# An antibody Fv against TsaE

A glutamate on a helix near the C-terminus of TsaE sits among side-chain and backbone hydrogen bonds from the starting antibody. The target is this tRNA threonylcarbamoyladenosine biosynthesis protein from a Clostridiaceae bacterium. Every structure and binding outcome here is computed, and none is measured.

Target sequence: MNQDPLKVLCPVSESPEATERIGRSLGSLLMPGDIVLLDGDLGAGKTVLTRGIASGLGLKPDVASPTYTLVFEHEAEGRGTDLFHFDVYRITGTEEFLSSGLDEYFERGGVCVIEWGTKVEEALPVEPIRAWLKGTGAERTICLRFPAGDEMRLARFRELLTNQPGIRL

Starting Fv: VH: QVQLVESGGGVVQPGRSLRLSCASSGFTFSNYFMHWVRQPPGKGLEWVAFITSKLNDQYYSDSVKGRFTISRDNSKNTVYLQMNSLRAEDTALYYCARNPSEDTWEFYFDYWGQGTLVTVSS VL: EIVLTQSPSSLSASVQDRVTITCRASQVISRRLAWFQQKPGKAPKLLIYAASTLASGVPSRFRGSGSGTDFTLTISSLQPEDFATYYCQQYNKLPLTFGGGTKVDIK

A model of the two together, with the target as the first chain:
């Protein structure tokens, strides 16, 4: 259990459904302009977590990874928040990200979720929420770090995860 | 209906300790984050600390870190502020304040007590 | 920490006047701003949250507006009970911070 003064929280998810619930709890706290970086091995659950995030933003949770198209747009139909879901696995770094015009999504008033996003960290206009997913089998350790000064959101996120099925803090 | 009542204020010398209490009623206390906010006489408002509702995570302003401790007892519907190593600049009216409902992510103060005065002077 | 600068620090107005109070944040705080009214010897009372949403029981003559860094509290027709000190408060980041206050006196 990590109670790091760097504001890292590492819940353990016991199933894909629990991973999705963690994502939903996180998504419910996201605001337009937020950026979430997701990292972890192939198959670690980044897209499952993103599906949860989409649900928490008030979007339909029909999310697939945009590995080949680089970005999928999920536009809200009501009071939800737009989601721009990136997969930058095939991008070499910040220079290619910027020359491809992908940074224009940061100005569109939605939430950006970037799989493999550490590679493009220098392109970001704001400090992101970071998530690292690790594990094999059914369980995942999902570590999250919130930006400096974001202790209120971290506090609320911890409370949301309390007593949820398949989630251990 | 919602009621917050602070107590434990008084006059103390610098370097001494004081413990404030805030008794609450009229709401499900264990579902709400609670704050202490202070106001020096004739001056503005300064946030001091907050505590979460179930996990008891504690957060402090820099001016009181290491000297003050916020705590709560959900069975008594009470939040506390233990104030150690008091300084003259801690002289203020201390308010207990409720964070709005457990269903929001916003951090403002929808209900306040009437405050308890702490005076630190030699 | 985020500094909130209120203007003016004090003002005098007559009953029925339109009163405007500003609050400027040192950083972008989106719409995470609340306004409070405090009368002498009383605890602050919540007026507005989320920059523009009236709290329950607050008269419609109070209006909040703004986003980002620049915010305004407007009282469209000042009433005798509105003479008080007004504070803005941000909740975008810890520490939670207040403006310095605006005292509204009767002319």
């Amino acid at each position: 259990m990590n109670q790091d003064p760097l504001k890292v929280l590492c819940p353990v998810s016991e199933s894909p459904e629990a991973t999705e619930r963690i994502g939903r709890s996180l998504g419910s706290l996201l605001m337009p302009g937020d950026i979430v970086l997701l990292d972890g091995d192939l198959g670690a659950g980044k897209t499952v977590l993103t599906r949860g995030i989409a649900s928490g933003l008030g979007l339909k949770p029909d999310v697939a990874s945009p590995t080949y198209t680089l970005v999928f747009e999920h536009e809200a139909e009501g009071r939800g928040t737009d989601l721009f879901h990136f997969d930058v696995y095939r991008i070499t770094g910040t220079e290619e990200f910027l020359s491809s015009g992908l940074d224009e999504y940061f100005e569109r008033g939605g939430v950006c979720v970037i799989e493999w996003g550490t590679k493009v960290e220098e392109a970001l206009p704001v400090e992101p929420i970071r998530a690292w997913l690790k594990g094999t089998g059914a369980e995942r350790t999902i570590c999250l770090r919130f930006p400096a000064g974001d202790e209120m959101r971290l506090a609320r996120f911890r409370e949301l995860l309390t007593n949820q099925p398949g989630i251990r803090l | 209906q919602v009621q917050l009542v602070e107590s434990g204020g008084g006059v103390v010398q610098p370097g001494r300790s004081l413990r404030l209490s805030c008794a609450s009623s009229g709401f499900t206390f264990s579902n709400y984050f609670m704050h202490w906010v202070r106001q020096p006489p004739g001056k503005g408002l300064e946030w001091v600390a907050f505590i979460t509702s179930k996990l008891n995570d504690q957060y402090y302003s820099d001016s009181v870190k290491g000297r003050f401790t916020i705590s709560r007892d959900n069975s008594k519907n009470t939040v506390y502020l233990q104030m150690n190593s008091l300084r003259a600049e801690d002289t203020a009216l201390y308010y207990c304040a409720r964070n709005p409902s457990e269903d929001t992510w916003e951090f403002y103060f929808d209900y306040w007590g009437q405050g308890t005065l702490v005076t630190v002077s030699s | 920490e985020i500094v909130l600068t209120q203007s003016p620090s004090s003002l005098s107005a007559s009953v029925q006047d339109r009163v405007t109070i500003t609050c400027r944040a040192s950083q972008v705080i989106s719409r995470r701003l609340a306004w409070f009214q405090q009368k002498p010897g009383k605890a602050p009372k919540l007026l507005i949250y989320a920059a523009s949403t009236l709290a329950s029981g607050v008269p419609s003559r109070f209006r909040g507006s703004g986003s980002g860094t620049d915010f305004t509290l407007t009282i469209s027709s000042l009433q005798p009970e509105d003479f008080a000190t007004y504070y803005c408060q941000q909740y975008n980041k810890l520490p939670l911070t207040f403006g310095g206050g605006t005292k509204v006196d009767i002319k």

HC and LC mark the antibody's heavy and light chains, each numbered sequentially; residues without a chain label belong to the target. Each design is built on and compared with the baseline, the best design so far.

## The helix face and LC CDR3

As far as binding goes, combining HC Phe33 to Trp, LC Leu94 to Lys and LC Leu96 to Asp is predicted to be neutral. The larger HC ring keeps the packing on Ala155, Arg156 and Glu159, reaches Met152 and hydrogen-bonds to Glu159, the helix glutamate. LC Lys94 retains the backbone hydrogen bond with Gly149, but LC Asp96 loses Met152. Gains and losses may cancel, and the baseline stays.

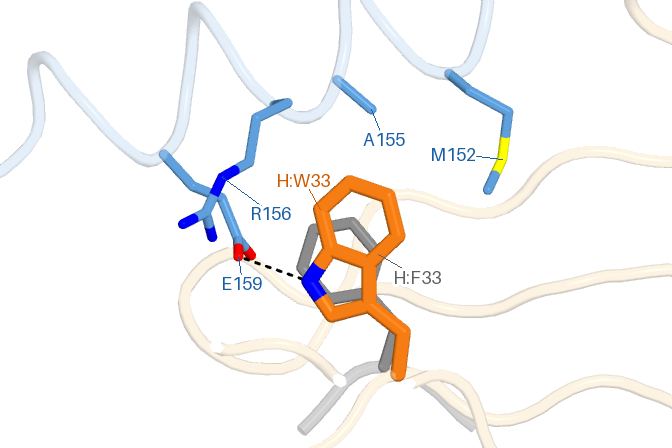
HC Phe33 to Trp beside Met152, Ala155, Arg156 and Glu159, with the old side chain gray, the new one orange and target residues blue. Throughout, dashed lines are the polar contacts of just the one model drawn; the description keeps to bonds found in a majority of the models.

With LC Tyr91 to Ile, LC Asn92 to Lys and LC Leu94 to Phe, predicted binding worsens. LC positions 91 and 92 only graze the target before and after, while LC Phe94 keeps Gly149 and Met152 and adds Glu151. These contacts do not explain the decline.

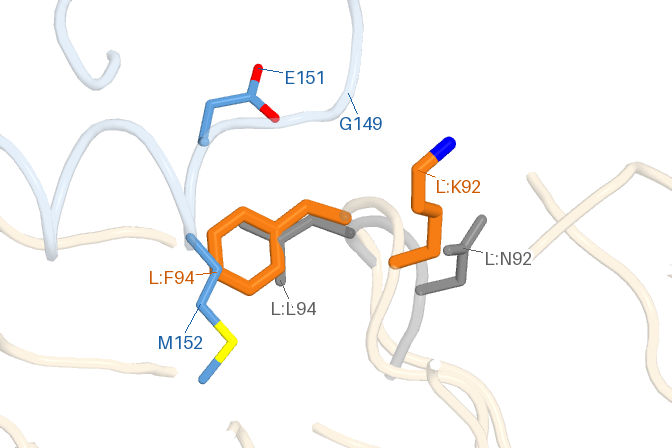
LC Leu94 to Phe and LC Asn92 to Lys, with Gly149, Glu151 and Met152.

## HC CDR3 and the neighboring loops

With HC Asn99 to Leu in place, the model suggests better binding. The asparagine brushes Arg156, and the leucine brushes Met152 as well. Nearby, HC Phe50 gains packing on Met152 and HC Phe107 on Arg153 and Arg156, although HC Thr104 loses a backbone hydrogen bond to Arg156. A nonpolar residue here may help seat the neighboring rings. This becomes the baseline.

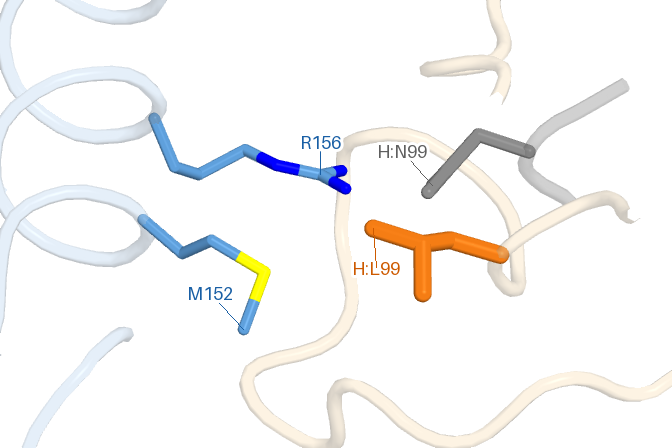
HC Asn99 to Leu, with Met152 and Arg156.

Once HC Phe107 to Trp, LC Arg31 to Met and LC Arg32 to Ile are in the sequence, expected affinity is lower. The tryptophan extends its packing to Met31, and LC position 31 gives up only a glancing contact with Pro32. LC Ile32 still packs on Met31 and removes a positive charge near Arg153, but forfeits a salt bridge with Asp34. That loss is one possible cause.

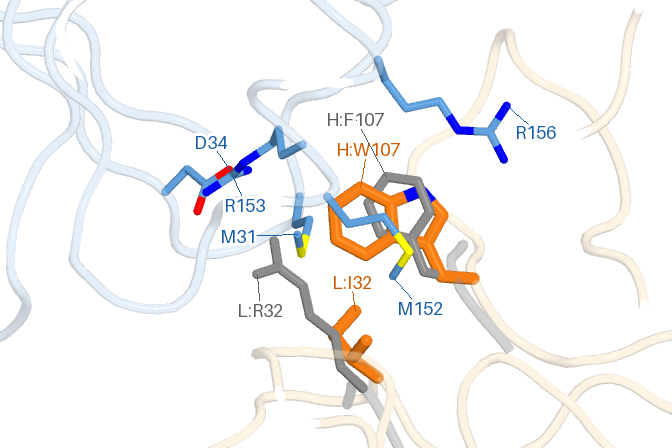
HC Phe107 to Trp and LC Arg32 to Ile, with Met31, Asp34, Met152, Arg153 and Arg156.

## HC CDR2, LC CDR3 and the HC CDR3 tip

For target binding, the set of HC Thr52 to Ile, LC Leu94 to Phe and LC Leu96 to Asp is predicted to be strongly detrimental. No reliable complex emerges, so the new contacts are unknown. Both LC substitutions appear in earlier designs that keep a pose. Suspicion therefore falls on HC Ile52, which lacks the hydroxyl that bonds to Glu159, though it is not tested alone.

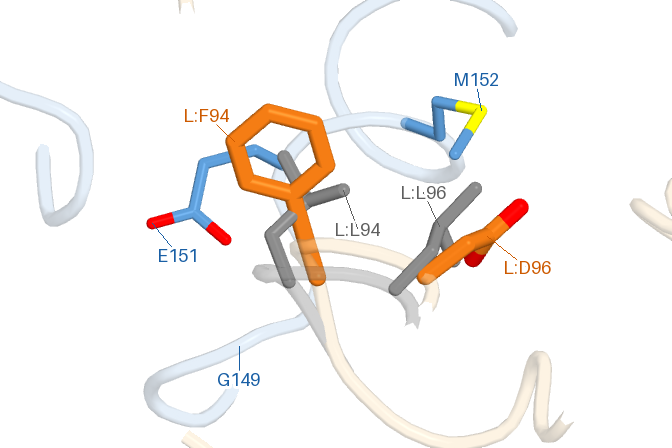
LC Leu94 to Phe and LC Leu96 to Asp, with Gly149, Glu151 and Met152.

Binding with HC Glu102 to Asp holds in the prediction. The backbone hydrogen bond to Arg156 disappears and the aspartate makes no lasting contact, so that bond seems dispensable. The baseline is unchanged.

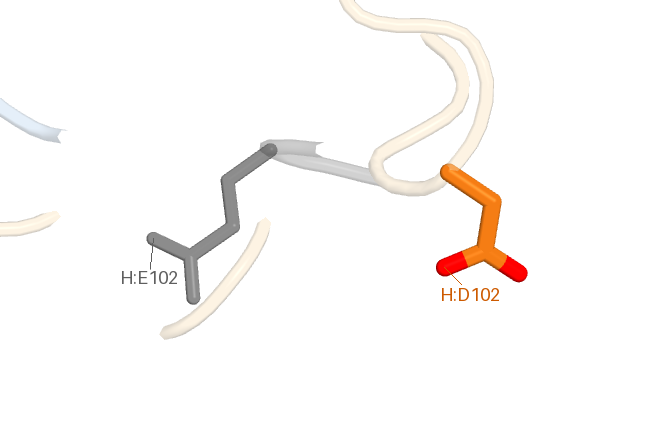
HC Glu102 to Asp, with the old binder laid onto the new pose and no target residue close enough to draw.

Given HC Thr52 to Ser and HC Trp105 to Tyr, the Fv is predicted to bind better. Serine keeps the hydrogen bond to Glu159 and also packs against it, perhaps fitting more easily without the methyl group. Tyrosine stays on Met31 but gives up the tryptophan's contact with Leu29. Their contributions cannot be separated, and both carry forward.

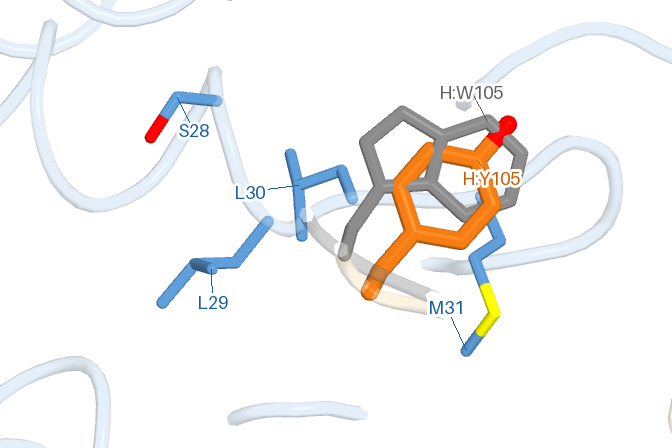
HC Trp105 to Tyr, with Ser28, Leu29, Leu30 and Met31.

After HC Ser53 to Arg, HC Tyr105 to Glu and LC Leu94 to Tyr, computed affinity is lower. The arginine exchanges a side-chain hydrogen bond to Glu159 for a salt bridge, and LC Tyr94 packs on Gly149 and Met152. However, HC Glu105 only skims the surface where the ring rested on Met31, and HC Leu55 loses its backbone bond to Glu159. A carboxylate probably suits the nonpolar Leu29 and Met31 patch poorly.

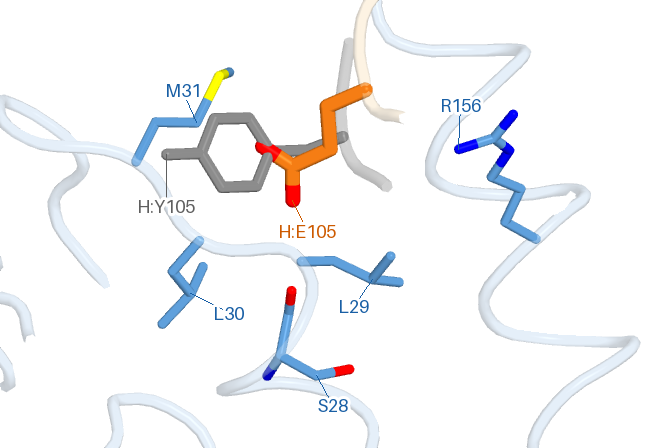
HC Tyr105 to Glu, with Ser28, Leu29, Leu30, Met31 and Arg156.

Where binding is concerned, the trio of HC Leu55 to Tyr, HC Asp103 to Thr and LC Leu96 to Arg is modelled as beneficial. The tyrosine keeps the packing on Arg158 and Glu159 and trades a backbone bond to Glu159 for a hydrogen bond to Thr162. HC Tyr59 now reaches Pro5 and the Leu6 backbone. HC position 103 remains marginal, and LC Arg96 packs on Met152 as leucine did. All three enter the baseline.

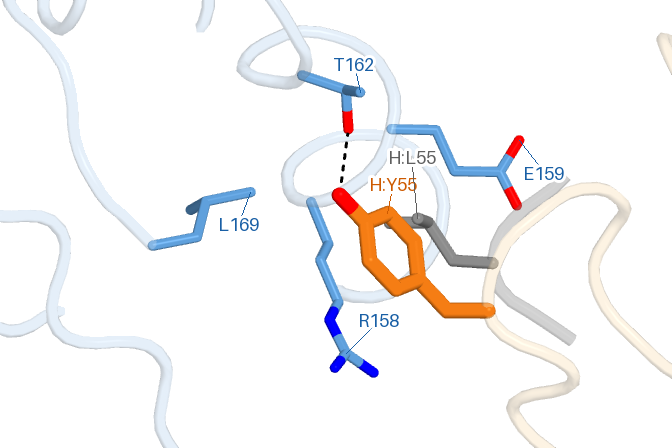
HC Leu55 to Tyr, with Arg158, Glu159, Thr162 and Leu169.

## Around Arg156 and Ser28

With HC Phe33 to Glu and HC Thr104 to Arg, predicted binding worsens sharply. The glutamate forms a salt bridge with Arg156, but abandons the ring's packing on the helix and lies near the like charge of Glu159. The arginine loses the threonine's hydrogen bond to the Ser28 backbone and makes only slight contact.

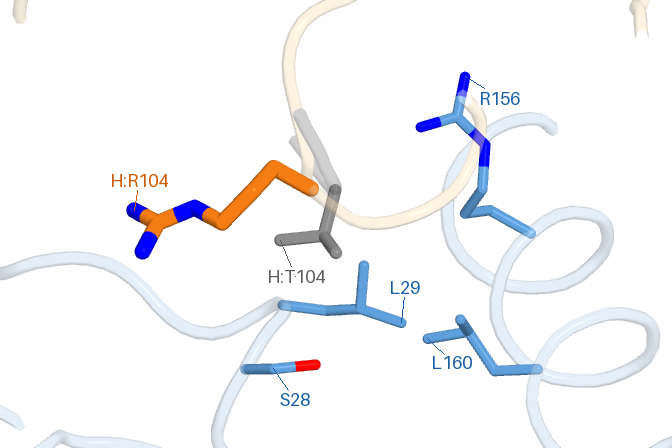
HC Thr104 to Arg, with Ser28, Leu29, Arg156 and Leu160.

With only HC Phe33 to Glu in place, the model suggests far weaker binding. The Arg156 salt bridge forms again, and the packing on Ala155, Arg156 and Glu159 is again absent. This substitution is sufficient for a large drop, probably because an ion pair cannot replace a ring lying across the helix.

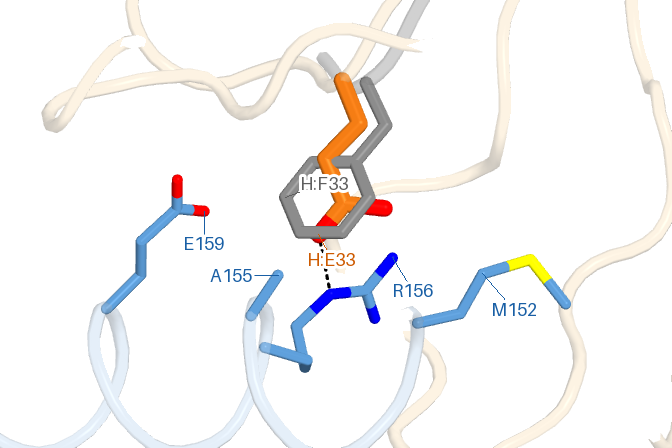
HC Phe33 to Glu, with Met152, Ala155, Arg156 and Glu159.

When HC Thr104 to Arg stands alone, expected affinity is about unchanged. The arginine hydrogen-bonds to Ser28 and extends the packing to Leu29 and Leu160. Its tolerance here points to HC Glu33 as the problem in the pair. The baseline keeps threonine.

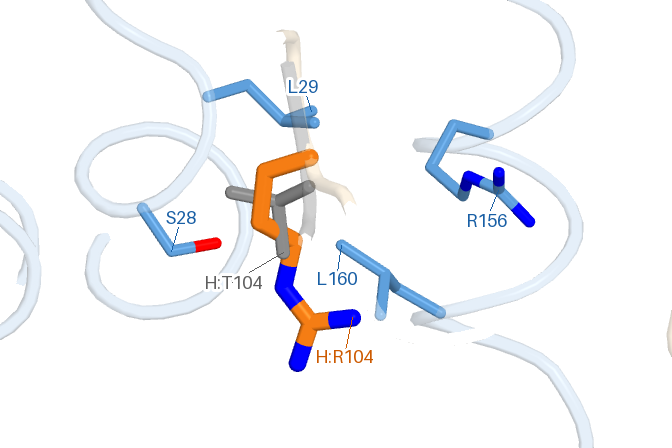
HC Thr104 to Arg, with Ser28, Leu29, Arg156 and Leu160.

## Around Glu159 and Asp150

In binding terms, HC Ser52 to Leu with HC Tyr55 to Asp and LC Lys93 to Met is predicted to be severely detrimental. The model finds no dependable pose. The substitutions remove a hydroxyl that bonds to Glu159, replace the ring beside it with a like charge, and take away Asp150's salt-bridge partner. Any could matter, though this echoes the earlier design with isoleucine at HC position 52.

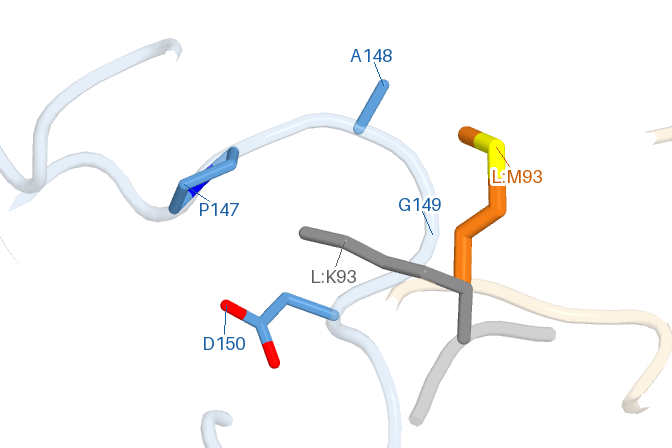
LC Lys93 to Met, with Pro147, Ala148, Gly149 and Asp150.

Binding with the reversion HC Tyr55 to Leu is computed to hold. Leucine packs on Arg158 and Glu159 and recovers the backbone bond to Glu159, while the contacts with Thr162, Pro5 and the Leu6 backbone lapse. The earlier gain therefore seems not to depend on tyrosine, leaving HC Thr103 and LC Arg96 as candidates, though their contacts offer no explanation. Tyrosine stays in the baseline.

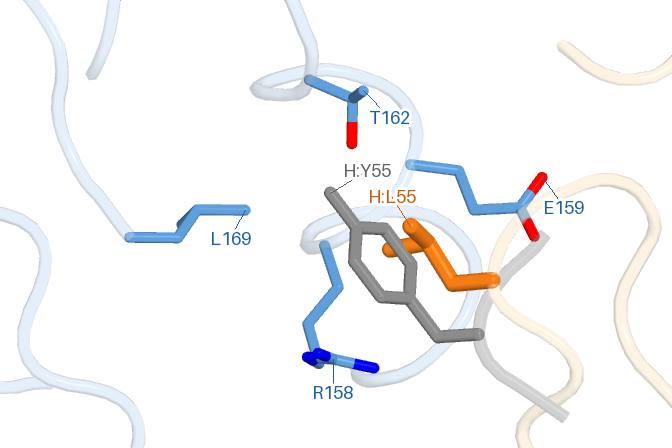
HC Tyr55 to Leu, with Arg158, Glu159, Thr162 and Leu169.

With HC Phe33 to Glu and HC Tyr55 to Leu together, the Fv is predicted to bind far worse. No trustworthy pose remains for reading contacts. Since the leucine alone is neutral and the glutamate alone is damaging, loss of the HC Phe33 ring is the likely main cause.

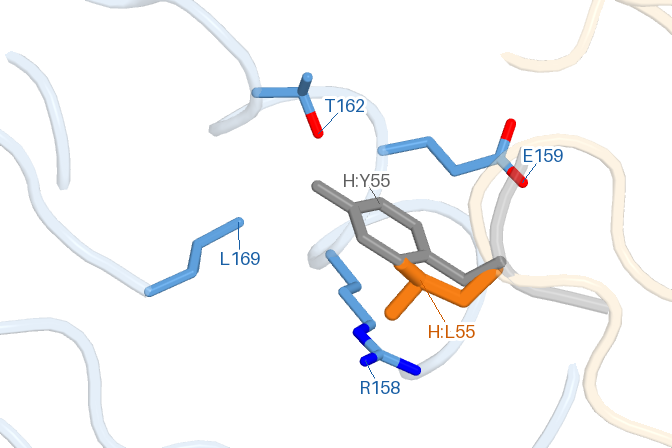
HC Tyr55 to Leu, with the variant laid onto the earlier design's pose beside Arg158, Glu159, Thr162 and Leu169.

## The whole interface

The best design carries HC Thr52 to Ser, HC Leu55 to Tyr, HC Asn99 to Leu, HC Asp103 to Thr, HC Trp105 to Tyr and LC Leu96 to Arg. It is predicted to bind far better than the start, with a confidently modelled interface.

Final Fv: VH: QVQLVESGGGVVQPGRSLRLSCASSGFTFSNYFMHWVRQPPGKGLEWVAFISSKYNDQYYSDSVKGRFTISRDNSKNTVYLQMNSLRAEDTALYYCARLPSETTYEFYFDYWGQGTLVTVSS VL: EIVLTQSPSSLSASVQDRVTITCRASQVISRRLAWFQQKPGKAPKLLIYAASTLASGVPSRFRGSGSGTDFTLTISSLQPEDFATYYCQQYNKLPRTFGGGTKVDIK

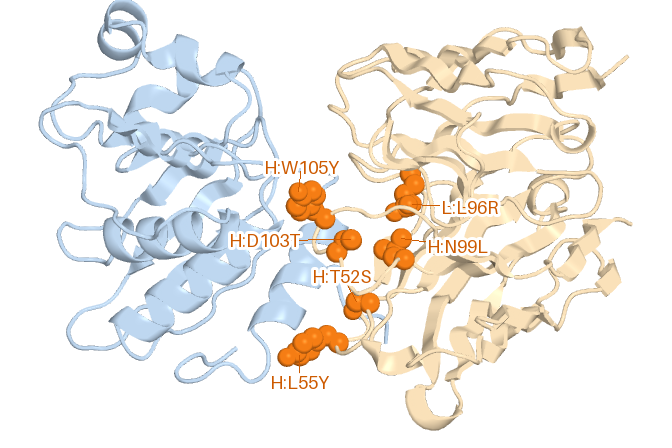
The final complex, with the target pale blue, the binder pale orange and side chains that differ from the start as orange spheres.

The predictions favor an aromatic ring at HC position 33 across Ala155, Arg156 and Glu159, and small hydroxyl side chains at HC positions 52 and 53 bonding to Glu159. They prefer leucine to asparagine at HC position 99, near where HC Phe50 and HC Phe107 cover Met152. The best design also rests a ring on Met31 from HC position 105, holds Gly149 through the LC Leu94 backbone, and pairs HC Asp57 with Arg158 and LC Lys93 with Asp150.

There is latitude at HC position 55 (leucine or tyrosine), 102 (glutamate or aspartate) and 104 (threonine or arginine). The clearest thing to avoid is glutamate at HC position 33, despite its salt bridge. Bulky aliphatic residues at HC position 52, an acid at HC position 105 and removal of LC Arg32 also look unfavorable, although that evidence comes only from combined substitutions.